The surface this nanobody covers, on an ArsR family transcriptional regulator from the TACK group, has two parts: a helical face where leucines lie among acidic side chains, and a neighbouring pair of strands joined by a short loop.

Target sequence: MRIENMEERWIIRPLHNFLYQLIKNLISKKRVKGMADFITLDEIVHEIRESRLEIDIDEILSNLLKLEAWEYINVTNNGATLEIRLEEGA

Starting nanobody: EVKLVESGGGLVQPGGSLRLSCAASGSFFKLMVMGWYRQTPGKQRDLVADINNDGSTNYGDSVKGRFTISRDNTKNTVYLQMNSLKPEDTAVYYCYGRITRDTEYWGQGTQVTVSS

Modelled complex:
């Protein structure tokens, strides 16, 4: 699935690129506020919903795994949710 | 989508051993807390054991020292080694997996019966 300019049906970017930019933006916002340097799956889902995108959770998880395999992010489970961090040098 | 399939249940004598397996479909296994619950008729499901994606484990008090949970992320499988089985271990054993508190998956269950 690709995403472009707020409308999911004609998005030209692969979903993993969209998610990576979203993750970087959310972590950047937290860093500016002096907060944690990771985001949660819940926060990703929230932002996608606020952008009025309907992306299946399975697609989100699959693309998070791709990003982790490619060493752009690190994903850990804290027992309640997933925590996503940028890999060093990302 | 995640589907969980248990195997390895059956009838065993007291003091015996069984090894349960739970195979997960899909690619999300490595992200999950995996575990086992058991249930006897008319009672709530009780935690038997779970294992986080970092390998840390929790056990129910009644099984500590007798049961061992492990996972193999290359096979998308979680195992429960049950030693020194007692009649009170008789139950349906359910595999479960969890990514978030709101995203849980359950198997159909496998019967374990410990009887002379």
């Amino acid at each position: 699935m690709r995403i472009e300019n707020m409308e999911e049906r004609w998005i030209i970017r692969p979903l993993h690129n969209f998610l990576y930019q979203l993750i970087k933006n959310l972590i950047s916002k937290k860093r500016v506020k002096g907060m944690a340097d990771f985001i949660t799956l819940d926060e990703i889902v929230h932002e996608i919903r606020e952008s009025r995108l309907e992306i299946d959770i399975d697609e989100i998880l699959s693309n998070l795994l791709k990003l982790e395999a490619w060493e752009y992010i690190n994903v850990t489970n804290n027992g309640a949710t997933l925590e996503i961090r940028l890999e060093e040098g990302a | 989508e995640v589907k969980l399939v248990e195997s390895g249940g059956g009838l065993v004598q007291p003091g015996g051993s069984l090894r349960l397996s739970c195979a997960a479909s899909g690619s999300f296994f490595k992200l999950m807390v995996m575990g086992w619950y058991r249930q006897t008729p008319g009672k709530q499901r009780d935690l038997v054991a779970d294992i986080n994606n970092d390998g840390s484990t929790n056990y129910g008090d009644s099984v500590k020292g007798r049961f061992t949970i492990s996972r193999d992320n290359t096979k998308n499988t979680v195992y429960l080694q049950m030693n020194s089985l007692k009649p009170e271990d008789t139950a349906v054993y359910y595999c479960y997996g969890r990514i978030t508190r709101d995203t849980e998956y359950w198997g159909q269950g496998t019967q374990v019966t410990v009887s002379s």

Every structure here is a computed model, and whether an edit strengthens, weakens or maintains binding is likewise calculated, not measured. Residues are numbered sequentially along each chain, not by an antibody scheme.

At the start, the binder's CDR1 lays Phe28 and Leu31 against the target's leucines, and its Lys30 forms a salt bridge with target Glu68. CDR2 brushes a strand, while CDR3 runs from target Leu61 and Leu82 to the loop at Gly79, Ala80 and Thr81. This design is our first lead, and each edit is made on the current lead and judged against it.

## Design 1: position 31

Problem: What is the binding outcome of arginine in place of Leu31?

Solution: Predicted binding is impaired. Leu31 nestles against target Leu65, Val75 and Leu82, and its backbone hydrogen-bonds to target Asn77. The variant cannot be placed reliably, so its contacts are unknown, but a charge is probably unwelcome in so greasy a patch. Leucine stays.

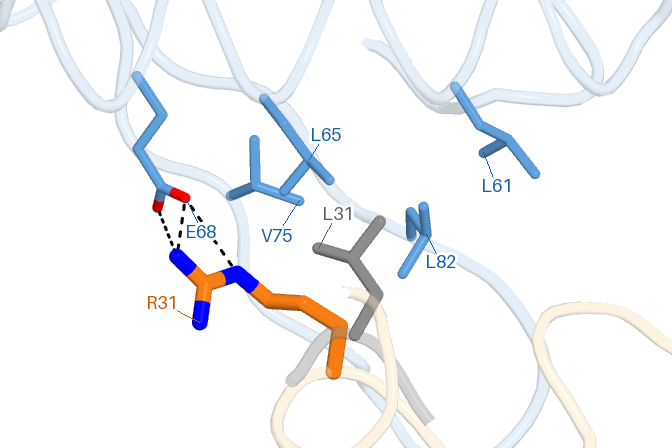
Arginine (orange) in place of Leu31 (gray), with target residues including Leu65, Val75 and Leu82 in blue. Each close-up shows one of several predicted models, with close polar atoms joined by dashes; a bond that most other predictions lack is treated as absent in the text.

## Design 2: positions 28 and 33

Problem: Do leucine in place of Phe28 and threonine in place of Val33 improve binding, or are they a liability?

Solution: They are a predicted liability, and neither is kept. Phe28 spreads across target Asp58, Leu61, Ser62 and Leu65, whereas Val33 only grazes target Asn77 and Gly79. Leucine may cover the helix less well than a ring, but the variant's pose is uncertain and either edit could be responsible.

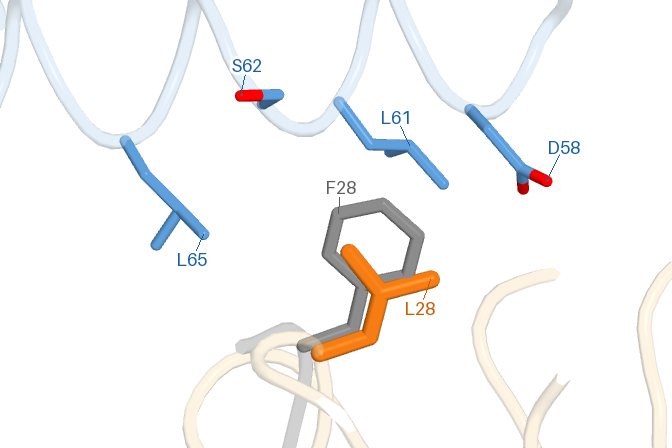
Leucine in place of Phe28, with target Asp58, Leu61, Ser62 and Leu65.

## Design 3: position 98

Problem: How is glutamate in place of Arg98 expected to bind, relative to the current lead?

Solution: Binding is likely impaired. Arg98 hydrogen-bonds to the backbone of target Gly79. No dependable pose emerges for glutamate, which is shorter, oppositely charged and presumably unable to donate that bond. Arginine remains.

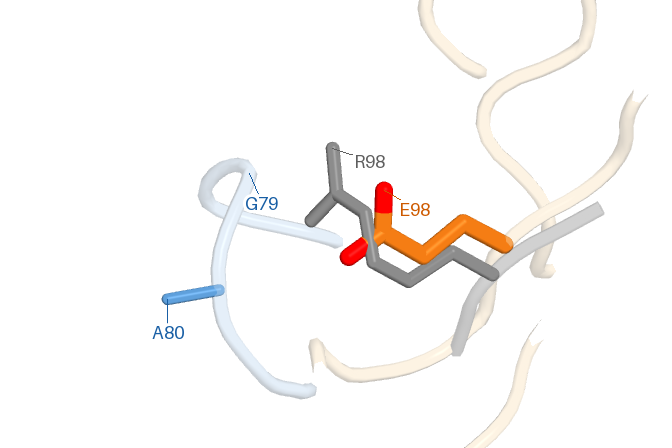
Glutamate in place of Arg98, with target Gly79 and Ala80.

## Design 4: positions 31 and 53

Problem: What happens to affinity with aspartate in place of Leu31 and tyrosine in place of Asn53?

Solution: Predicted affinity falls sharply, so the lead stands. Leu31 occupies the nonpolar patch, while Asn53, in CDR2, skims target Val75, Thr76 and Asn77. The variant has no trustworthy pose. Burying a charge at 31 is again a plausible cost, though tyrosine may contribute.

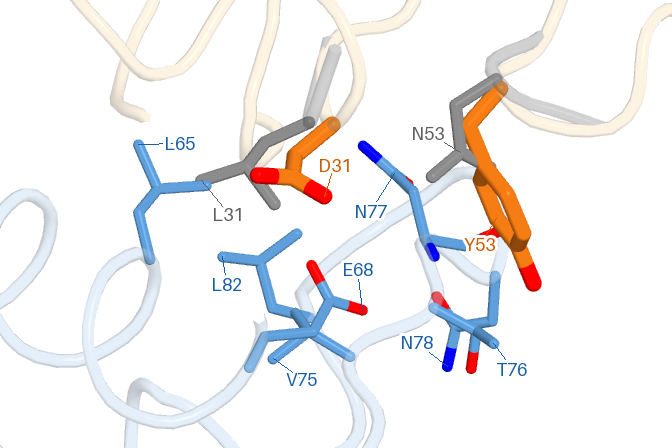
Aspartate in place of Leu31 and tyrosine in place of Asn53, laid onto the earlier pose, with target Leu65, Val75, Thr76 and Asn77.

## Design 5: positions 28 and 99

Problem: What effect do methionine in place of Phe28 and tyrosine in place of Ile99 have on binding?

Solution: The prediction is unfavourable, and both are dropped. Phe28 covers the helix, and Ile99 rests against target Leu61 and Leu82 with a backbone hydrogen bond to target Asn77. Methionine gives up a flat ring and tyrosine may crowd the leucines, but without a credible pose we cannot say which matters.

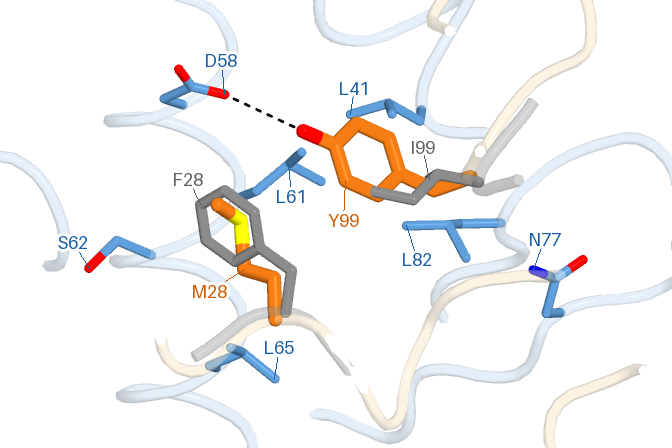
Methionine in place of Phe28 and tyrosine in place of Ile99, with target Leu61, Leu65 and Leu82.

## Design 6: position 28

Problem: What is the binding outcome of tyrosine in place of Phe28?

Solution: Predicted binding improves, and this becomes the current lead. The ring still lies against target Asp58, Leu61 and Leu65, and now hydrogen-bonds to Asp58. Its contact with target Ser62 gives way to a hydrogen bond from binder Ser27, while Ile99 loses its backbone bond to target Asn77. Tyrosine seems suited to a spot where leucines border an acid, since it offers both a nonpolar face and a hydroxyl.

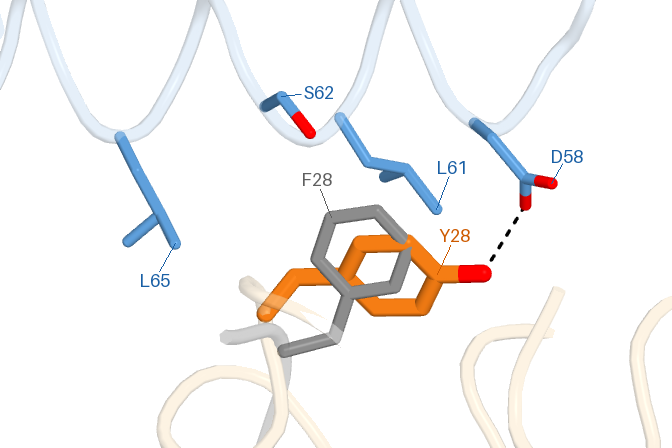
Tyrosine in place of Phe28, with target Asp58, Leu61, Ser62 and Leu65.

## Design 7: positions 33 and 99

Problem: Do arginine in place of Val33 and tyrosine in place of Ile99 help binding, or hinder it?

Solution: They are predicted to hinder it severely, and neither is adopted. Val33 sits at the fringe of target Asn77 and Gly79, and Ile99 against target Leu61 and Leu82. Both replacements are much bulkier, so crowding is a reasonable guess, although the variant's position is unresolved.

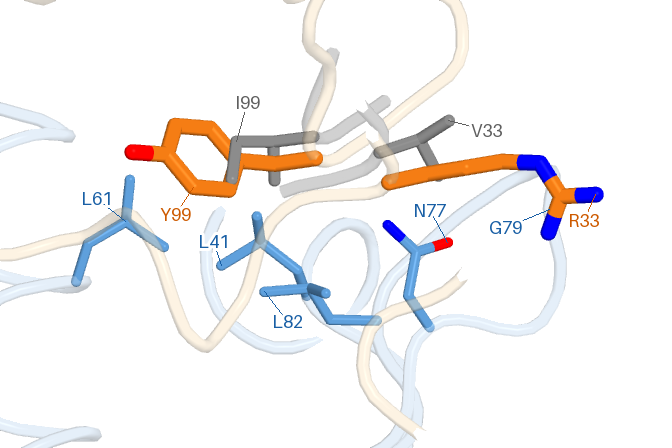
Arginine in place of Val33 and tyrosine in place of Ile99, with target Leu61, Asn77, Gly79 and Leu82.

## Design 8: positions 99 and 100

Problem: How should valine in place of Ile99 and serine in place of Thr100 compare with the current lead?

Solution: Binding is likely improved, and both edits carry forward. Each removes a methyl group yet keeps its partners: target Leu61 and Leu82 for valine, target Thr81 for serine. Binder Arg98 gains a backbone hydrogen bond to target Asn77. Perhaps the trimmer CDR3 settles more comfortably, but the credit belongs to the pair.

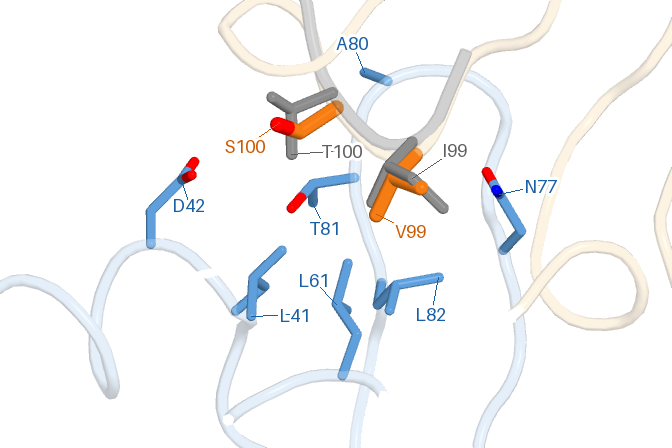
Valine in place of Ile99 and serine in place of Thr100, with target Leu61, Asn77, Thr81 and Leu82.

## Design 9: position 103

Problem: How does serine in place of Thr103 affect affinity?

Solution: Computed affinity decreases, so threonine stays. Either residue, in CDR3, makes only glancing contact with target Ile57, and the contacts do not explain the loss.

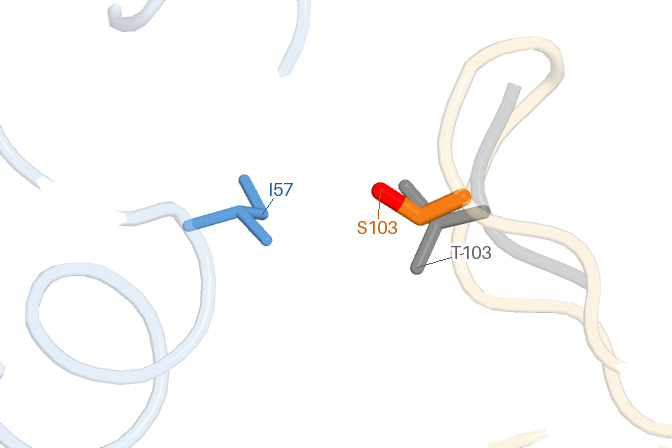
Serine in place of Thr103, with target Ile57.

## Design 10: positions 28 and 53

Problem: What do aspartate in place of Tyr28 and leucine in place of Asn53 do to binding?

Solution: Modelled binding suffers badly, and the lead is unchanged. In the lead, Tyr28 bonds to target Asp58 and covers target Leu61, and Asn53 now hydrogen-bonds to the backbone of target Asn77. The variant finds no convincing pose. Aspartate would set one acid beside another, a likely penalty, though leucine's share is unknown.

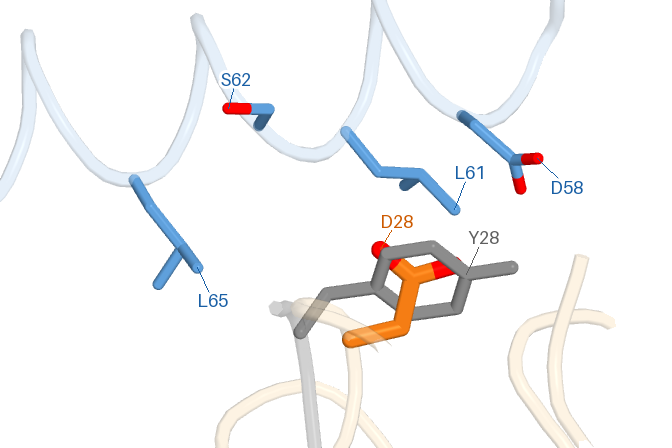
Aspartate in place of Tyr28, laid onto the earlier pose, with target Asp58, Leu61, Ser62 and Leu65.

## Design 11: positions 53 and 99

Problem: What binding outcome follows from leucine in place of Asn53 and leucine in place of Val99?

Solution: Predicted binding is greatly impaired, and both are discarded. Leucine cannot reproduce the side-chain hydrogen bonding of Asn53, and it branches farther from the backbone than Val99, which may spoil the fit against target Leu61 and Leu82. With the pose in doubt, both explanations are tentative.

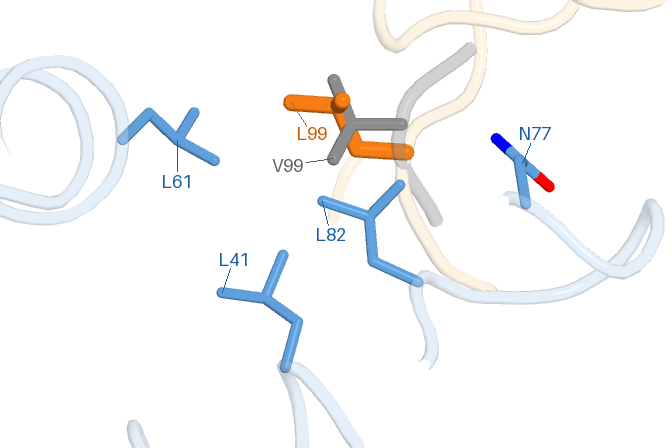
Leucine in place of Val99, with target Leu41, Leu61, Asn77 and Leu82.

## Design 12: positions 28 and 99

Problem: Are tryptophan in place of Tyr28 and aspartate in place of Val99 an asset or a liability?

Solution: They are a serious predicted liability, so the lead holds. Tryptophan is broader and lacks the hydroxyl that Tyr28 offers target Asp58, while aspartate brings charge to where Val99 meets the target's leucines. Either could explain the loss, and no reliable pose is available to tell us more.

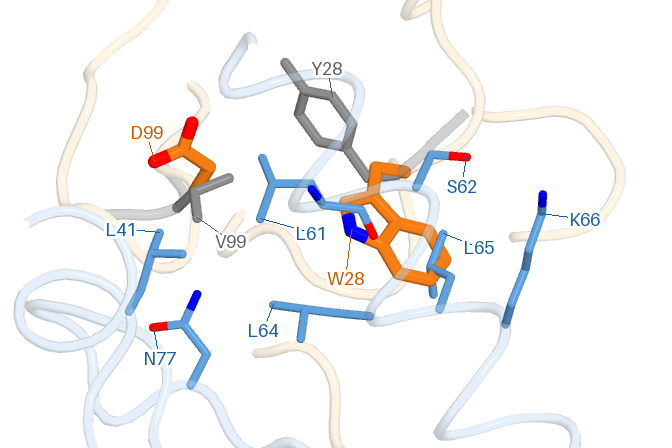
Tryptophan in place of Tyr28 and aspartate in place of Val99, laid onto the earlier pose, with target Leu41, Leu61 and Leu65.

## Design 13: positions 53 and 101

Problem: Relative to the current lead, what should we expect from isoleucine in place of Asn53 and valine in place of Arg101?

Solution: Binding is likely improved, and the pair enters the lead. Isoleucine trades the hydrogen bond to target Asn77 for close contact with Thr76 and Asn77. Valine keeps the backbone-to-backbone bond with target Ala80 and also leans against that residue, while binder Val99 gains a backbone bond to Asn77. The bond from Asn53 thus appears dispensable, and compact branched side chains may suit these spots, though neither edit is tested alone.

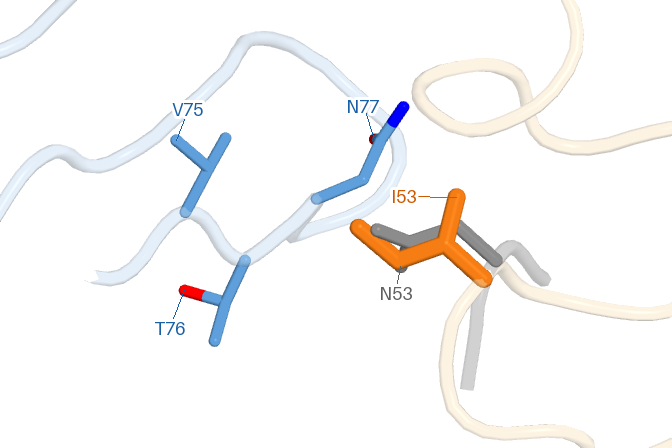
Isoleucine in place of Asn53, with target Val75, Thr76 and Asn77.

## Design 14: positions 52 and 53

Problem: How does affinity respond to alanine in place of Asn52 and phenylalanine in place of Ile53?

Solution: Predicted affinity drops steeply, and neither edit survives. Asn52 hydrogen-bonds to the backbone of target Asn77, which an alanine side chain cannot do. A ring may also be too large where Ile53 meets the strand, but the variant's placement is too uncertain to show this.

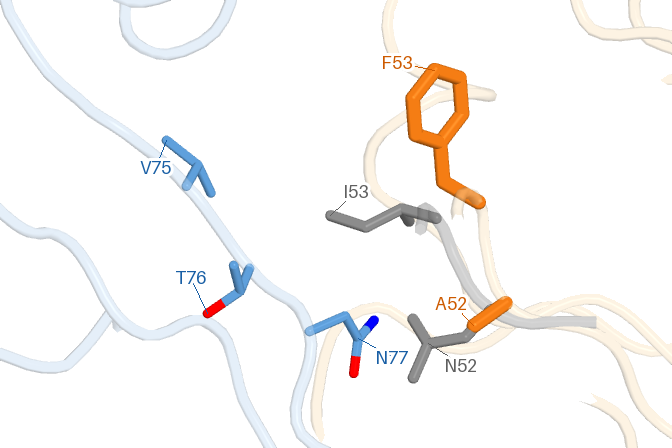
Alanine in place of Asn52 and phenylalanine in place of Ile53, with target Val75, Thr76 and Asn77.

## Design 15: positions 98 and 100

Problem: What is the effect on binding of tyrosine in place of Arg98 and leucine in place of Ser100?

Solution: The prediction is strongly unfavourable, and the lead is retained. Arg98 bonds to target Asn77 through its own backbone and also reaches the backbone of Gly79, while Ser100 tucks against target Thr81. No clear pose results. Losing arginine's reach or adding bulk beside the loop might each be costly.

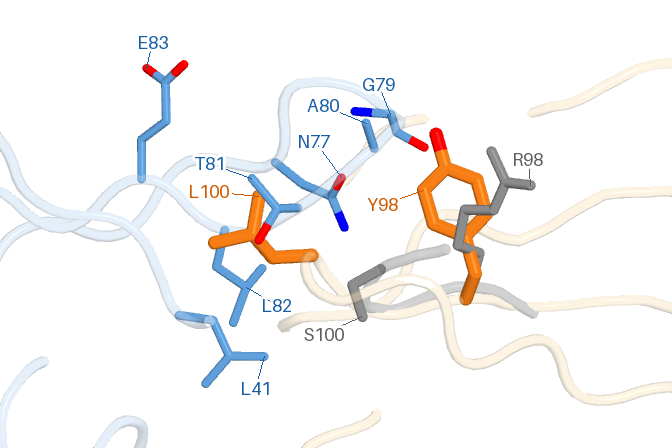
Tyrosine in place of Arg98 and leucine in place of Ser100, laid onto the earlier pose, with target Asn77, Gly79, Ala80 and Thr81.

## Design 16: positions 52 and 98

Problem: What is the binding outcome of isoleucine in place of Asn52 and lysine in place of Arg98?

Solution: Predicted binding is heavily impaired, and both are set aside. Isoleucine loses the hydrogen bond to target Asn77 and hardly meets it. Lysine rests on target Ala80 without arginine's bonds to Asn77 and Gly79. Binder Ile53 also leaves the strand, and Val33 shifts from target Asn77 to Gly79. Keeping the positive charge is not enough here, which suggests that the lost hydrogen bonds help seat the binder.

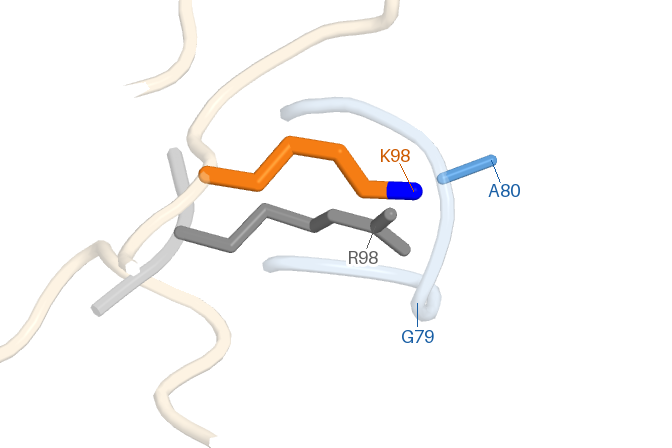
Lysine in place of Arg98, with target Gly79 and Ala80.

## Design 17: positions 33 and 101

Problem: Do isoleucine in place of Val33 and serine in place of Val101 improve binding, or are they a liability?

Solution: Neither; the pair is predicted to be about neutral, and the lead stays. Isoleucine extends valine's contact with target Asn77 to Gly79. Serine keeps the backbone bond to target Ala80 but no longer presses against it. A gain and a loss may cancel, or both may matter little.

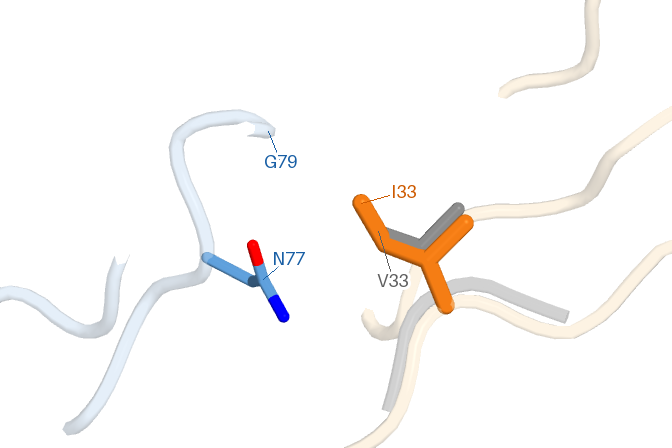
Isoleucine in place of Val33, with target Asn77 and Gly79.

## Design 18: positions 31 and 33

Problem: How are phenylalanine in place of Leu31 and isoleucine in place of Val33 expected to compare with the current lead?

Solution: Binding is likely improved, and both are kept. Phenylalanine retains leucine's contacts with target Leu65, Val75 and Leu82 and the backbone bond to Asn77, and also reaches Leu64. Isoleucine again spans target Asn77 and Gly79. The bond from binder Ser27 to target Ser62 and the salt bridge from binder Lys30 to target Glu68, absent in the preceding lead, return. Fuller coverage of the greasy patch is a plausible cause, though phenylalanine is never tested without isoleucine.

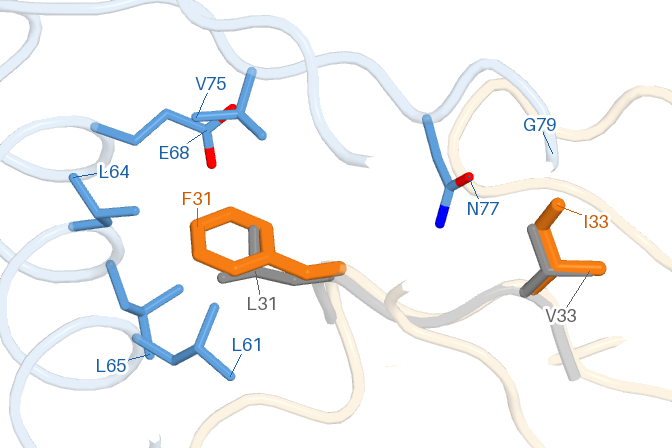
Phenylalanine in place of Leu31 and isoleucine in place of Val33, with target Leu64, Leu65, Val75, Asn77 and Gly79.

## What this target wants from a binder

Design 18 is the best overall, with a confidently modelled interface and far better predicted binding than the start. It carries Tyr28, Phe31, Ile33, Ile53, Val99, Ser100 and Val101.

Final sequence: EVKLVESGGGLVQPGGSLRLSCAASGSYFKFMIMGWYRQTPGKQRDLVADINIDGSTNYGDSVKGRFTISRDNTKNTVYLQMNSLKPEDTAVYYCYGRVSVDTEYWGQGTQVTVSS

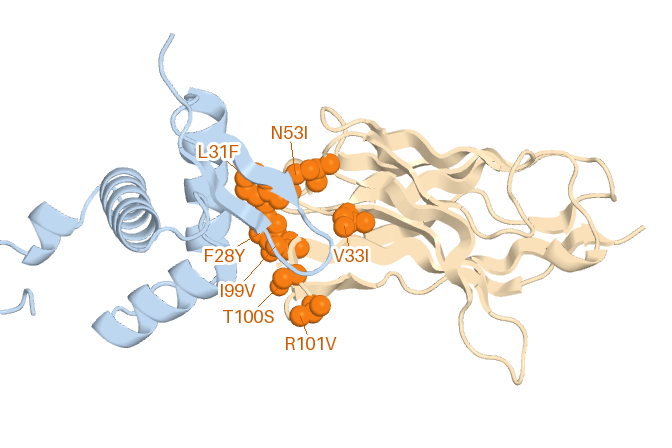
The final complex, with the target pale blue, the binder pale orange and side chains that differ from the start as orange spheres.

On the helical face, the predictions favor tyrosine at binder position 28, covering target Leu61 while bonding to Asp58; this is the only gain traced to a single edit. They favor a large nonpolar residue at 31 and a compact one at 99 among the target's leucines, with binder Ser27 and Lys30 making polar contacts at the rim.

Along the strands and loop, they favor keeping binder Asn52 and Arg98, which hydrogen-bond to the target's backbone, and branched nonpolar side chains at 33 and 53. Small residues serve at 100 and 101, the latter bonding to target Ala80 through its backbone, and threonine is preferred to serine at 103.

The predictions argue against charge at 31 and an acid at 98. Less certainly, because the edits come in pairs, they also discourage acids at 28 and 99, and rings or leucine at 53 and 99.